Student: The target is the uracil-DNA glycosylase-like domain-containing protein from Rathayibacter iranicus.

Target sequence: MLDRQQSSVPLRAWREGLLARRARKDPDVAVPNFDSAEAGIHARALVLLESPSPRADDGAGSGFVSVDNNDATAATAWTLRTEAGLHEHTLLWNIVPWYLGSVRAPNASEIQQGALELQRLLPLLPDLRVVVTSGAQPTEGWAKHIAPSISHGPTVINSWHPSQRSMNQAGKRDHLLRAFERAAQLAE

Starting binder: MENIVKDIVDILNYLVKGEEKDEKEIGKKLIKSLKKSDLKSAEGIKKALIEIKKKFKKIGKTIKDKKIREEILDDLEFQIFMAEKNM

The predicted pose of the binder on its target:
């Protein structure tokens, strides 16, 4: 428990830096905390989604949003990660790390800006071996903005967004399950 | 190529088989557009996917559940990425 929290300190600092930079243009910006049950700086696998879900009925105004509070997509991804054995040494995050304010895809500028922030994150994950880009936005964002900036990066596995609609299609579910199984293998 | 065409049809049929009248009409319109496309070459399939996505962006604005709209757009966009990757 304590060691996990200490390995999260650089990630929390990264998040605070992101908030400070974006608050100049958007004082209401919100970024989820990294889940303390996920890996910290020793992550060997990164599951990269699109953006945080809108806050459901959390309504308290606390300023704390966990990935599991308001994200059916993350819950679906967790089910498949569990089936695939992708637990240990794994971090879940987003190509656009801040809440968009509405149900929509991020635009090209937001993808580019999120990718720049992820470039600041990657040096904090020196053990990273594999990234699963799950959905069109993390897949294209990584390929366009992150892959060119690194010379010996992690293995990248592209797969579907883990929406309930997509995961009800057996071919897409199997594709994502196999991506997570391969990631678990590489993270061992 | 047959798997890519099947995936496109599956995405569009999800709309056609739904309960909402607007979704059904959008799905039928897009399938009609797909039938006019060259589906026998990789380039034709890629072009058809791009045109279907473009048309869905315009006419899918009437879909009341924005989450459904965004999920379908993501599937179409990822299918385009996979078509480009496999060419």

Tutor: None of these binders has been made or tested, so all structures and outcomes are predictions.

Student: The binder's Glu70 lies against the target's Arg104 and hydrogen-bonds to its Ala105 backbone. Is Glu70Ile likely to hurt the interaction?

Tutor: No, it is predicted to help, and this mutant becomes the parent sequence. Isoleucine gives up the hydrogen bond but touches both Val103 and Arg104 on the target. A branched hydrocarbon probably suits the valine and the nonpolar stem of the arginine.

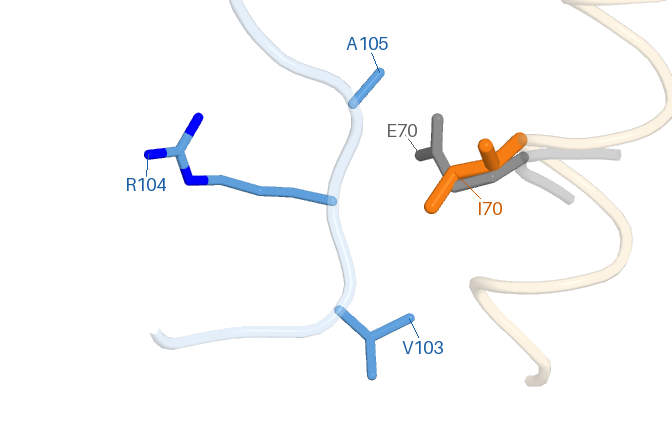
Glu70Ile, with the old side chain in gray, the new one in orange, and target Val103, Arg104 and Ala105 in blue. These views use one predicted model apiece and draw its polar contacts as dashes; the discussion ignores those that don't recur across predictions.

Student: Binder Ile11 touches target Lys172, while binder Asp75 touches target Trp160 and hydrogen-bonds to Ser166. True or false: Ile11Tyr with Asp75Ser would favor binding.

Tutor: False; predicted binding is far worse, and no reliable binding position emerges. Tyrosine may crowd the site, or serine may be a poor substitute for the acid, but the effects can't be separated.

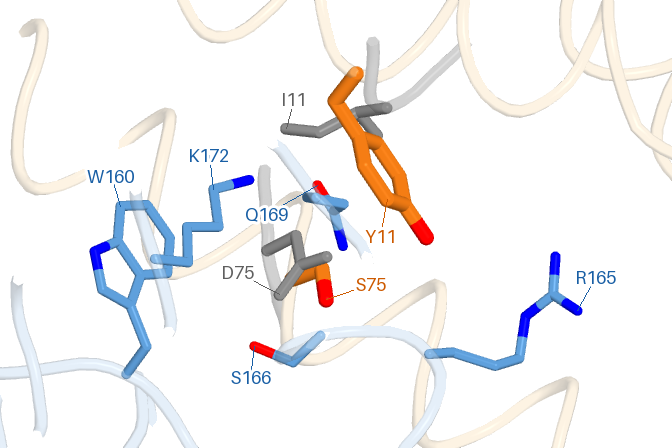
Ile11Tyr and Asp75Ser with target Trp160, Ser166 and Lys172.

Student: Binder Ile70 rests on target Val103 and Arg104. Binder Glu71 touches target Ser163 and forms a salt bridge with Arg165. Is Ile70Glu with Glu71Ala an improvement?

Tutor: No, a large predicted regression, with no dependable placement. Ile70Glu only restores the starting residue, which did allow a defined interface, so losing Glu71 and its salt bridge is probably the greater harm.

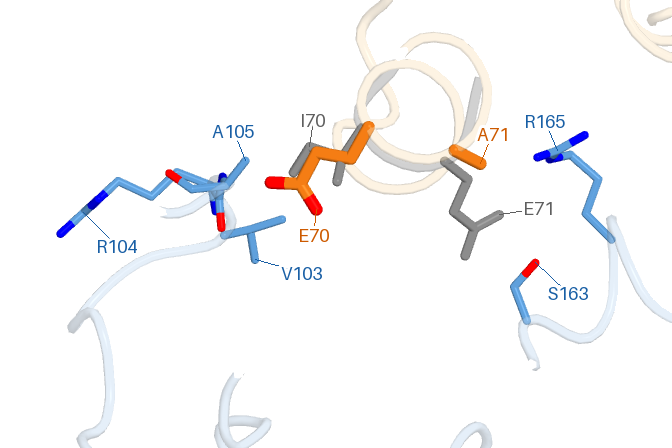
Ile70Glu and Glu71Ala overlaid on the parent complex, with target Val103, Arg104, Ser163 and Arg165.

Student: Would Tyr14Leu with Glu71Ser hurt? Both binder residues meet target Arg165: Glu71 pairs with its charge, and Tyr14 hydrogen-bonds to its backbone while leaning on it and Gln169.

Tutor: Yes, it likely hurts badly, and the mutant can't be placed with confidence. Neither leucine nor serine can reproduce the old bond, so the hold on that arginine may fail.

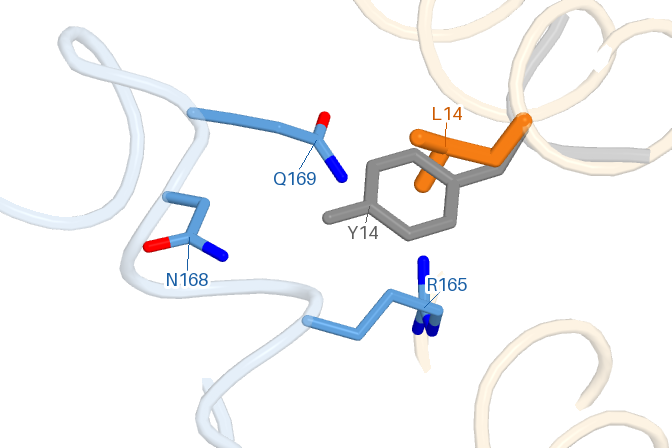
Tyr14Leu overlaid on the parent complex, with target Arg165, Asn168 and Gln169.

Student: Binder Asp7 only grazes target Trp160 and Lys172. True or false: Asp7Tyr would favor binding.

Tutor: False; it is expected to disfavor binding. The binder sits differently, with the tyrosine against target Asn158 and hydrogen-bonded to its backbone. Perhaps the ring doesn't fit easily in the original arrangement.

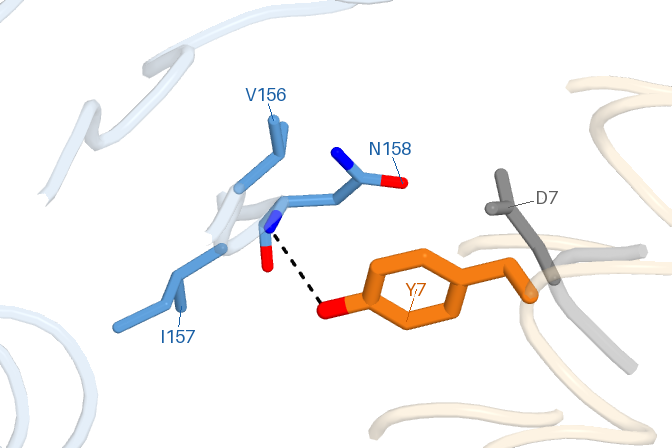
Asp7Tyr, with the binders superimposed, beside target Val156, Ile157 and Asn158.

Student: Binder Ile72 brushes target Arg165, and binder Asp75 engages target Trp160 and Ser166. Does Ile72Leu with Asp75Trp improve binding?

Tutor: No, the prediction is a severe regression, with no trustworthy complex. Replacing a small acid with a bulky ring seems the likelier cause, though the leucine could contribute.

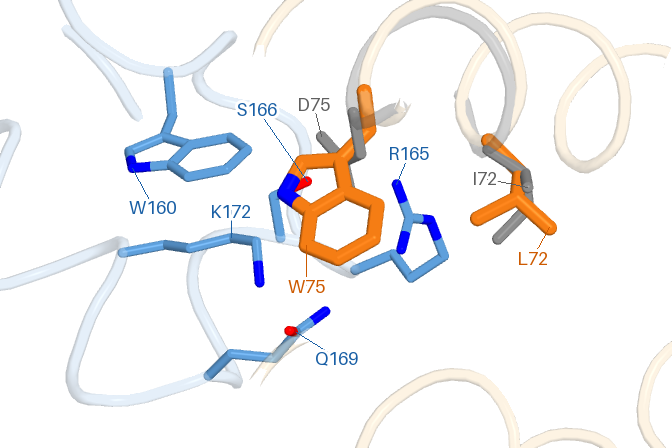
Ile72Leu and Asp75Trp overlaid on the parent complex, with target Trp160, Arg165 and Ser166.

Student: Binder Lys66 just reaches target Val103, and binder Ile68 has no consistent partner. Is Lys66Pro with Ile68Ala likely to hurt?

Tutor: No, it should actually help, and both swaps join the parent sequence. The proline settles against target Val103, and the alanine skims Arg165. That arginine gains a salt bridge with binder Glu23, and binder Asp75 hydrogen-bonds to target Gln169, although binder Ile11, Tyr14 and Asp75 lose some packing. The nonpolar contact and new charge pair may outweigh those losses, but neither swap can take sole credit.

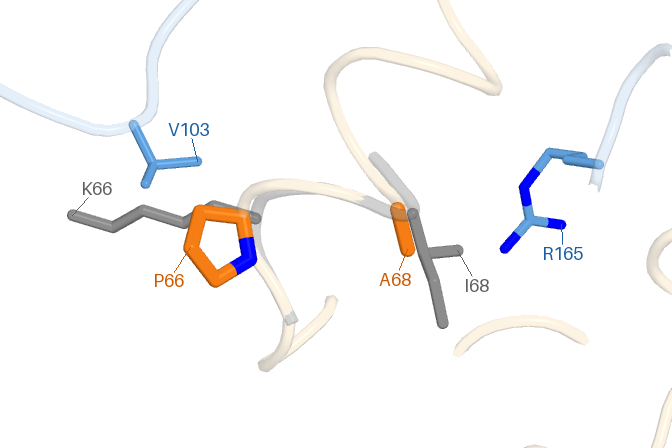
Lys66Pro and Ile68Ala with target Val103 and Arg165.

Student: Binder Asp7 now has no lasting target contact. True or false: relative to this parent sequence, Asp7Tyr would favor binding.

Tutor: False; predicted binding falls again. This time the ring reaches target Trp160 and Gly171. Binder Tyr14 and Asp75 regain their earlier packing but both let go of target Gln169, so accommodating the ring may cost more than it brings.

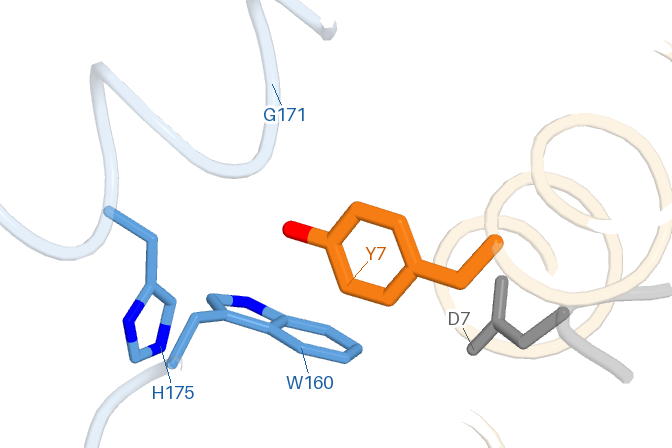
Asp7Tyr with target Trp160, Gly171 and His175.

Student: Binder Glu23 pairs with target Arg165. Binder Asp74 sits on target Gly135 and Ala136, bonding to the latter's backbone, near the like-charged Glu50. Is Glu23Leu with Asp74Gly an improvement?

Tutor: No; predicted binding is about the same, so the parent sequence stays. The binder repositions, leaving the leucine without a regular partner and the glycine grazing target His175. Relief of charge repulsion might offset the lost bonds, but the changed position makes that uncertain.

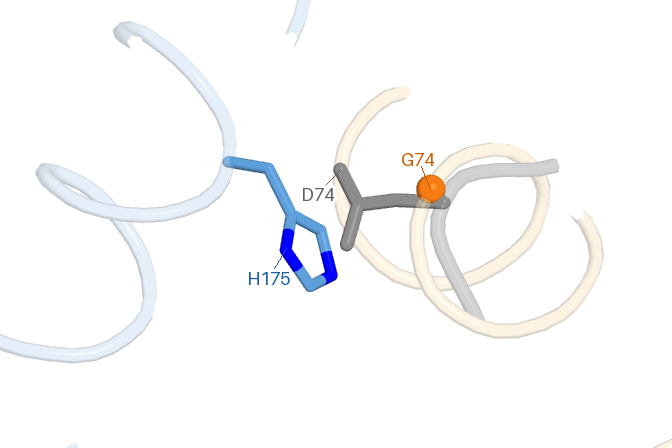
Asp74Gly, with the binders superimposed, beside target His175.

Student: Binder Glu71 contacts target Ser163 and Arg165, and binder Phe78 nestles among target Ala136, Thr139, Asn158, Ser159 and Trp160. Would Glu71Lys with Phe78Lys hurt?

Tutor: Yes, it likely hurts a great deal. The binder moves, its Lys71 finding no stable contact and its Lys78 landing on target Ser62 and Phe64. Plausibly, the arginine repels one lysine while the phenylalanine's pocket suits the other poorly.

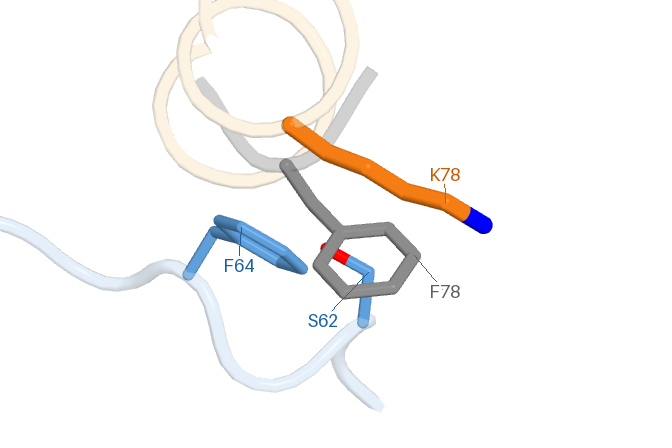
Phe78Lys, with the binders superimposed, beside target Ser62 and Phe64.

Student: Binder Asp7 still lacks a partner, and binder Ile11 only skims target Trp160, Gln169 and Lys172. True or false: Asp7Tyr with Ile11Thr would favor binding.

Tutor: True, by the predictions, and this mutant is the new parent sequence. The tyrosine lies against target Trp160 and Lys172, and the threonine hydrogen-bonds to that lysine. Binder Tyr14 gains a hydrogen bond to target Asn168 and binder Met82 reaches Trp160, while binder Asp75 loses its bonds to target Ser166 and Gln169.

Asp7Tyr alone is unfavorable in the same background, so the threonine makes the difference, perhaps by leaving room for the ring while adding a polar contact. Whether it would help without the tyrosine is unknown.

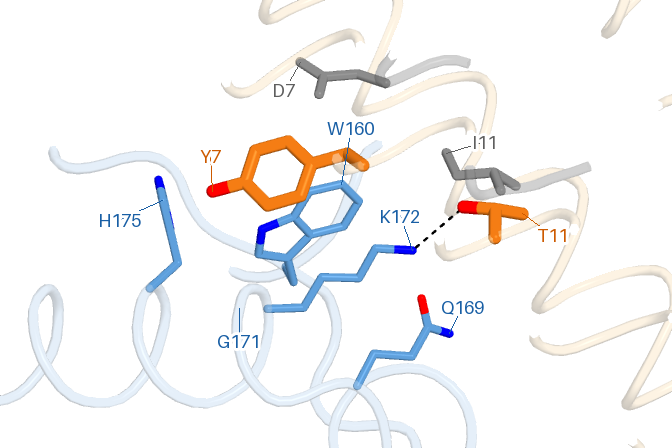
Asp7Tyr and Ile11Thr with target Trp160, Gln169 and Lys172.

Student: With binder Tyr7 on target Trp160 and Lys172, and binder Phe78 in its pocket beside that tryptophan, does Tyr7Met with Phe78Leu improve binding?

Tutor: No, it is a predicted regression. Methionine keeps only the tryptophan contact. Leucine picks up target Gly135 but misses Asn158 and Ser159, and binder Phe81 also loses that asparagine. The two rings probably cover this surface more fully.

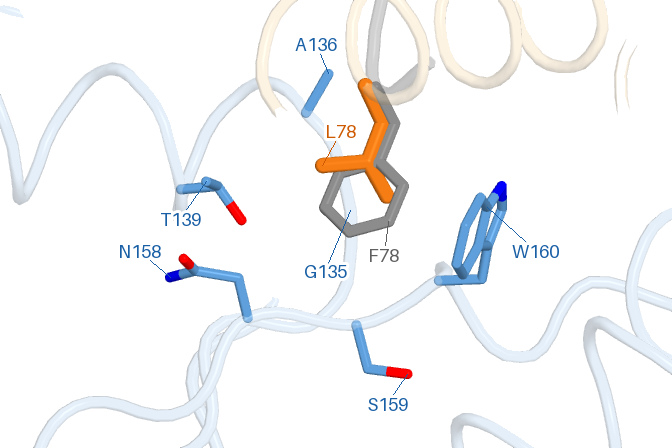
Phe78Leu with target Gly135, Ala136, Thr139, Asn158, Ser159 and Trp160.

Student: Is Ile70Tyr with Phe78Gln likely to hurt? It replaces the binder's isoleucine on target Val103 and Arg104, along with the ring in that pocket.

Tutor: Yes, it likely does. The tyrosine trades those partners for target Ala105 and a hydrogen bond to Glu50, and binder Pro66 loses the valine too. Glutamine stays in the pocket, hydrogen-bonding to target Thr139 and the Ser159 backbone. The added bonds apparently don't repay the lost nonpolar packing.

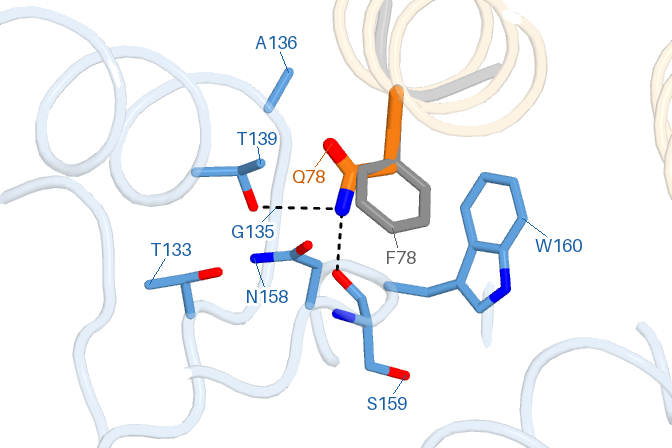
Phe78Gln with target Ala136, Thr139, Ser159 and Trp160.

Student: Next to the pocket holding binder Phe78, binder Phe81 rests on target Thr139 and Asn158. True or false: Phe78Trp with Phe81Trp would favor binding.

Tutor: False; modelled binding is weaker. Binder Trp78 loses target Thr139 but adds Gly135, His175 and a bond to the Ser159 backbone, while binder Trp81 adds target Glu140. The contacts don't readily explain the decline, though the larger rings may fit awkwardly.

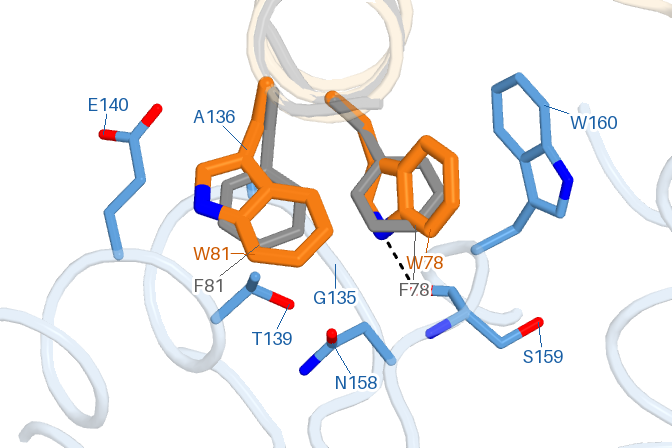
Phe78Trp and Phe81Trp with target Thr139, Glu140, Asn158, Ser159 and Trp160.

Student: Binder Glu23 bridges to target Arg165, and binder Glu77 hydrogen-bonds to target Gln137 near the like-charged Glu140. Is Glu23Arg with Glu77Gln an improvement?

Tutor: No, a steep predicted regression, leaving no credible docking position. Facing the target's arginine with another arginine could overwhelm any benefit from neutralizing Glu77, although neither swap is seen alone.

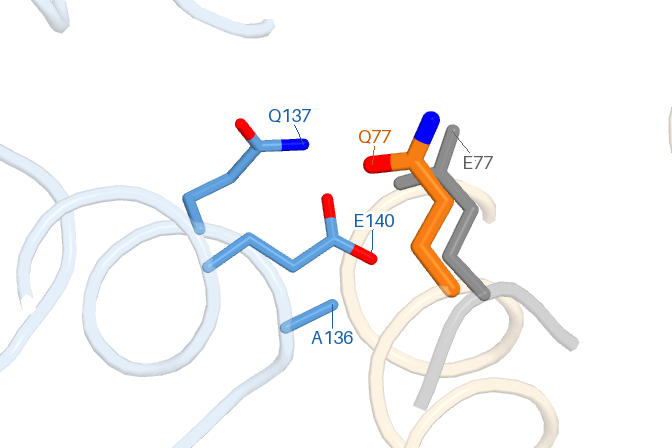
Glu77Gln overlaid on the parent complex, with target Ala136, Gln137 and Glu140.

Student: Binder Asp75 now forms a salt bridge with target Lys172, and binder Phe78 still sits by target Trp160. Would Asp75Met with Phe78Asn hurt?

Tutor: Yes, it is expected to hurt severely, and the binder's placement becomes uncertain. Removing a charge pair and an aromatic anchor together probably leaves too little holding the middle of the interface.

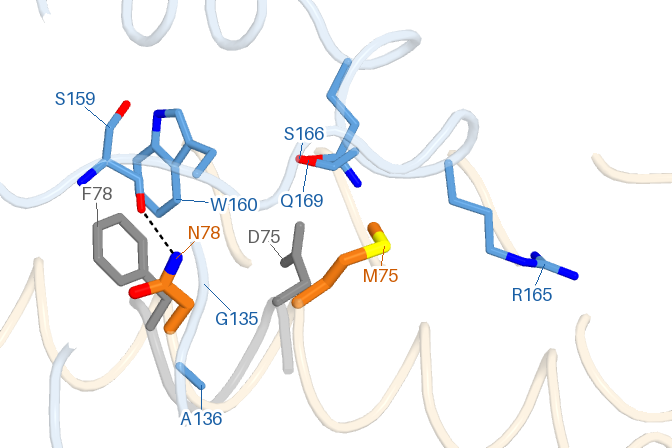
Asp75Met and Phe78Asn with target Ala136, Ser159, Trp160 and Ser166.

Student: Binder Tyr14 touches target Arg165, Asn168 and Gln169, hydrogen-bonding to the asparagine, and binder Ile72 leans on the arginine. True or false: Tyr14Leu with Ile72Phe would favor binding.

Tutor: False; it would strongly disfavor predicted binding. The binder lies in another position, where neither new residue keeps a target contact. Leucine lacks the tyrosine's ring and hydroxyl, and phenylalanine may crowd the arginine; either could be responsible.

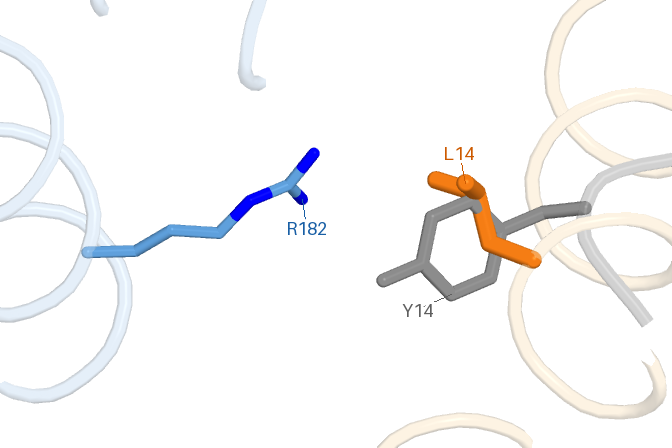
Tyr14Leu, with the binders superimposed, shown with target Arg182.

Student: Binder Glu23 pairs with target Arg165, and binder Met82 lies on target Trp160. Does Glu23Asp with Met82Ile improve binding?

Tutor: No, the computed result is a large regression. Neither replacement holds on to the target. Binder Asp65 takes over the arginine, but binder Ile72 loses it, and binder Tyr14 loses target Asn168. Both swaps preserve the general chemistry while shortening the side chain, which suggests that reach matters.

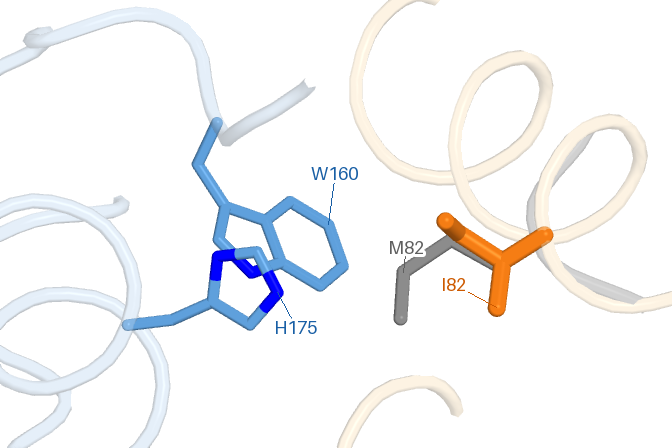
Met82Ile with target Trp160 and His175.

Student: Which design comes out best overall?

Tutor: The one carrying Asp7Tyr, Ile11Thr, Lys66Pro, Ile68Ala and Glu70Ile. It is predicted to bind far better than the starting binder, and its interface is modelled with confidence.

Final sequence: MENIVKYIVDTLNYLVKGEEKDEKEIGKKLIKSLKKSDLKSAEGIKKALIEIKKKFKKIGKTIKDPKARIEILDDLEFQIFMAEKNM

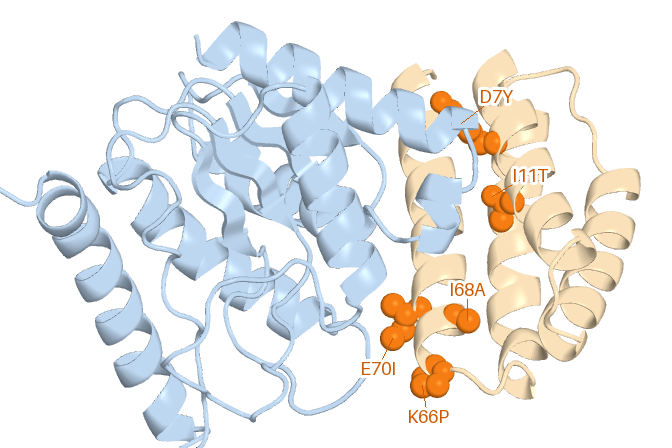
The whole final complex, with the target in pale blue, the binder in pale orange, and side chains that differ from the start as orange spheres.

Student: So what does this target want from a binder?

Tutor: The predictions favor a nonpolar center on the binder's fourth helix. Phe78 fills the pocket formed by target Ala136, Thr139 and Asn158 through Trp160, with binder Phe81 and Met82 alongside. Earlier in that helix, compact nonpolar Pro66 and Ile70 cover the target's Val103 loop.

Around this center, they favor acids facing the target's positive residues: binder Glu23 and Glu71 for Arg165, and binder Asp75 for Lys172. On the binder's first helix, Tyr14 supplies a ring and a hydrogen bond at target Asn168, while Tyr7 is favored only alongside the small, polar Thr11.

They argue against removing, reversing or shortening those acids, against leucine at binder position 14, and against smaller, polar or larger replacements for Phe78. Most of these warnings rest on paired swaps, and one mutant lacking Glu23 breaks even in a different position, so individual blame is tentative. Avoid trading good nonpolar packing for extra hydrogen bonds, which here do not by themselves improve predicted binding.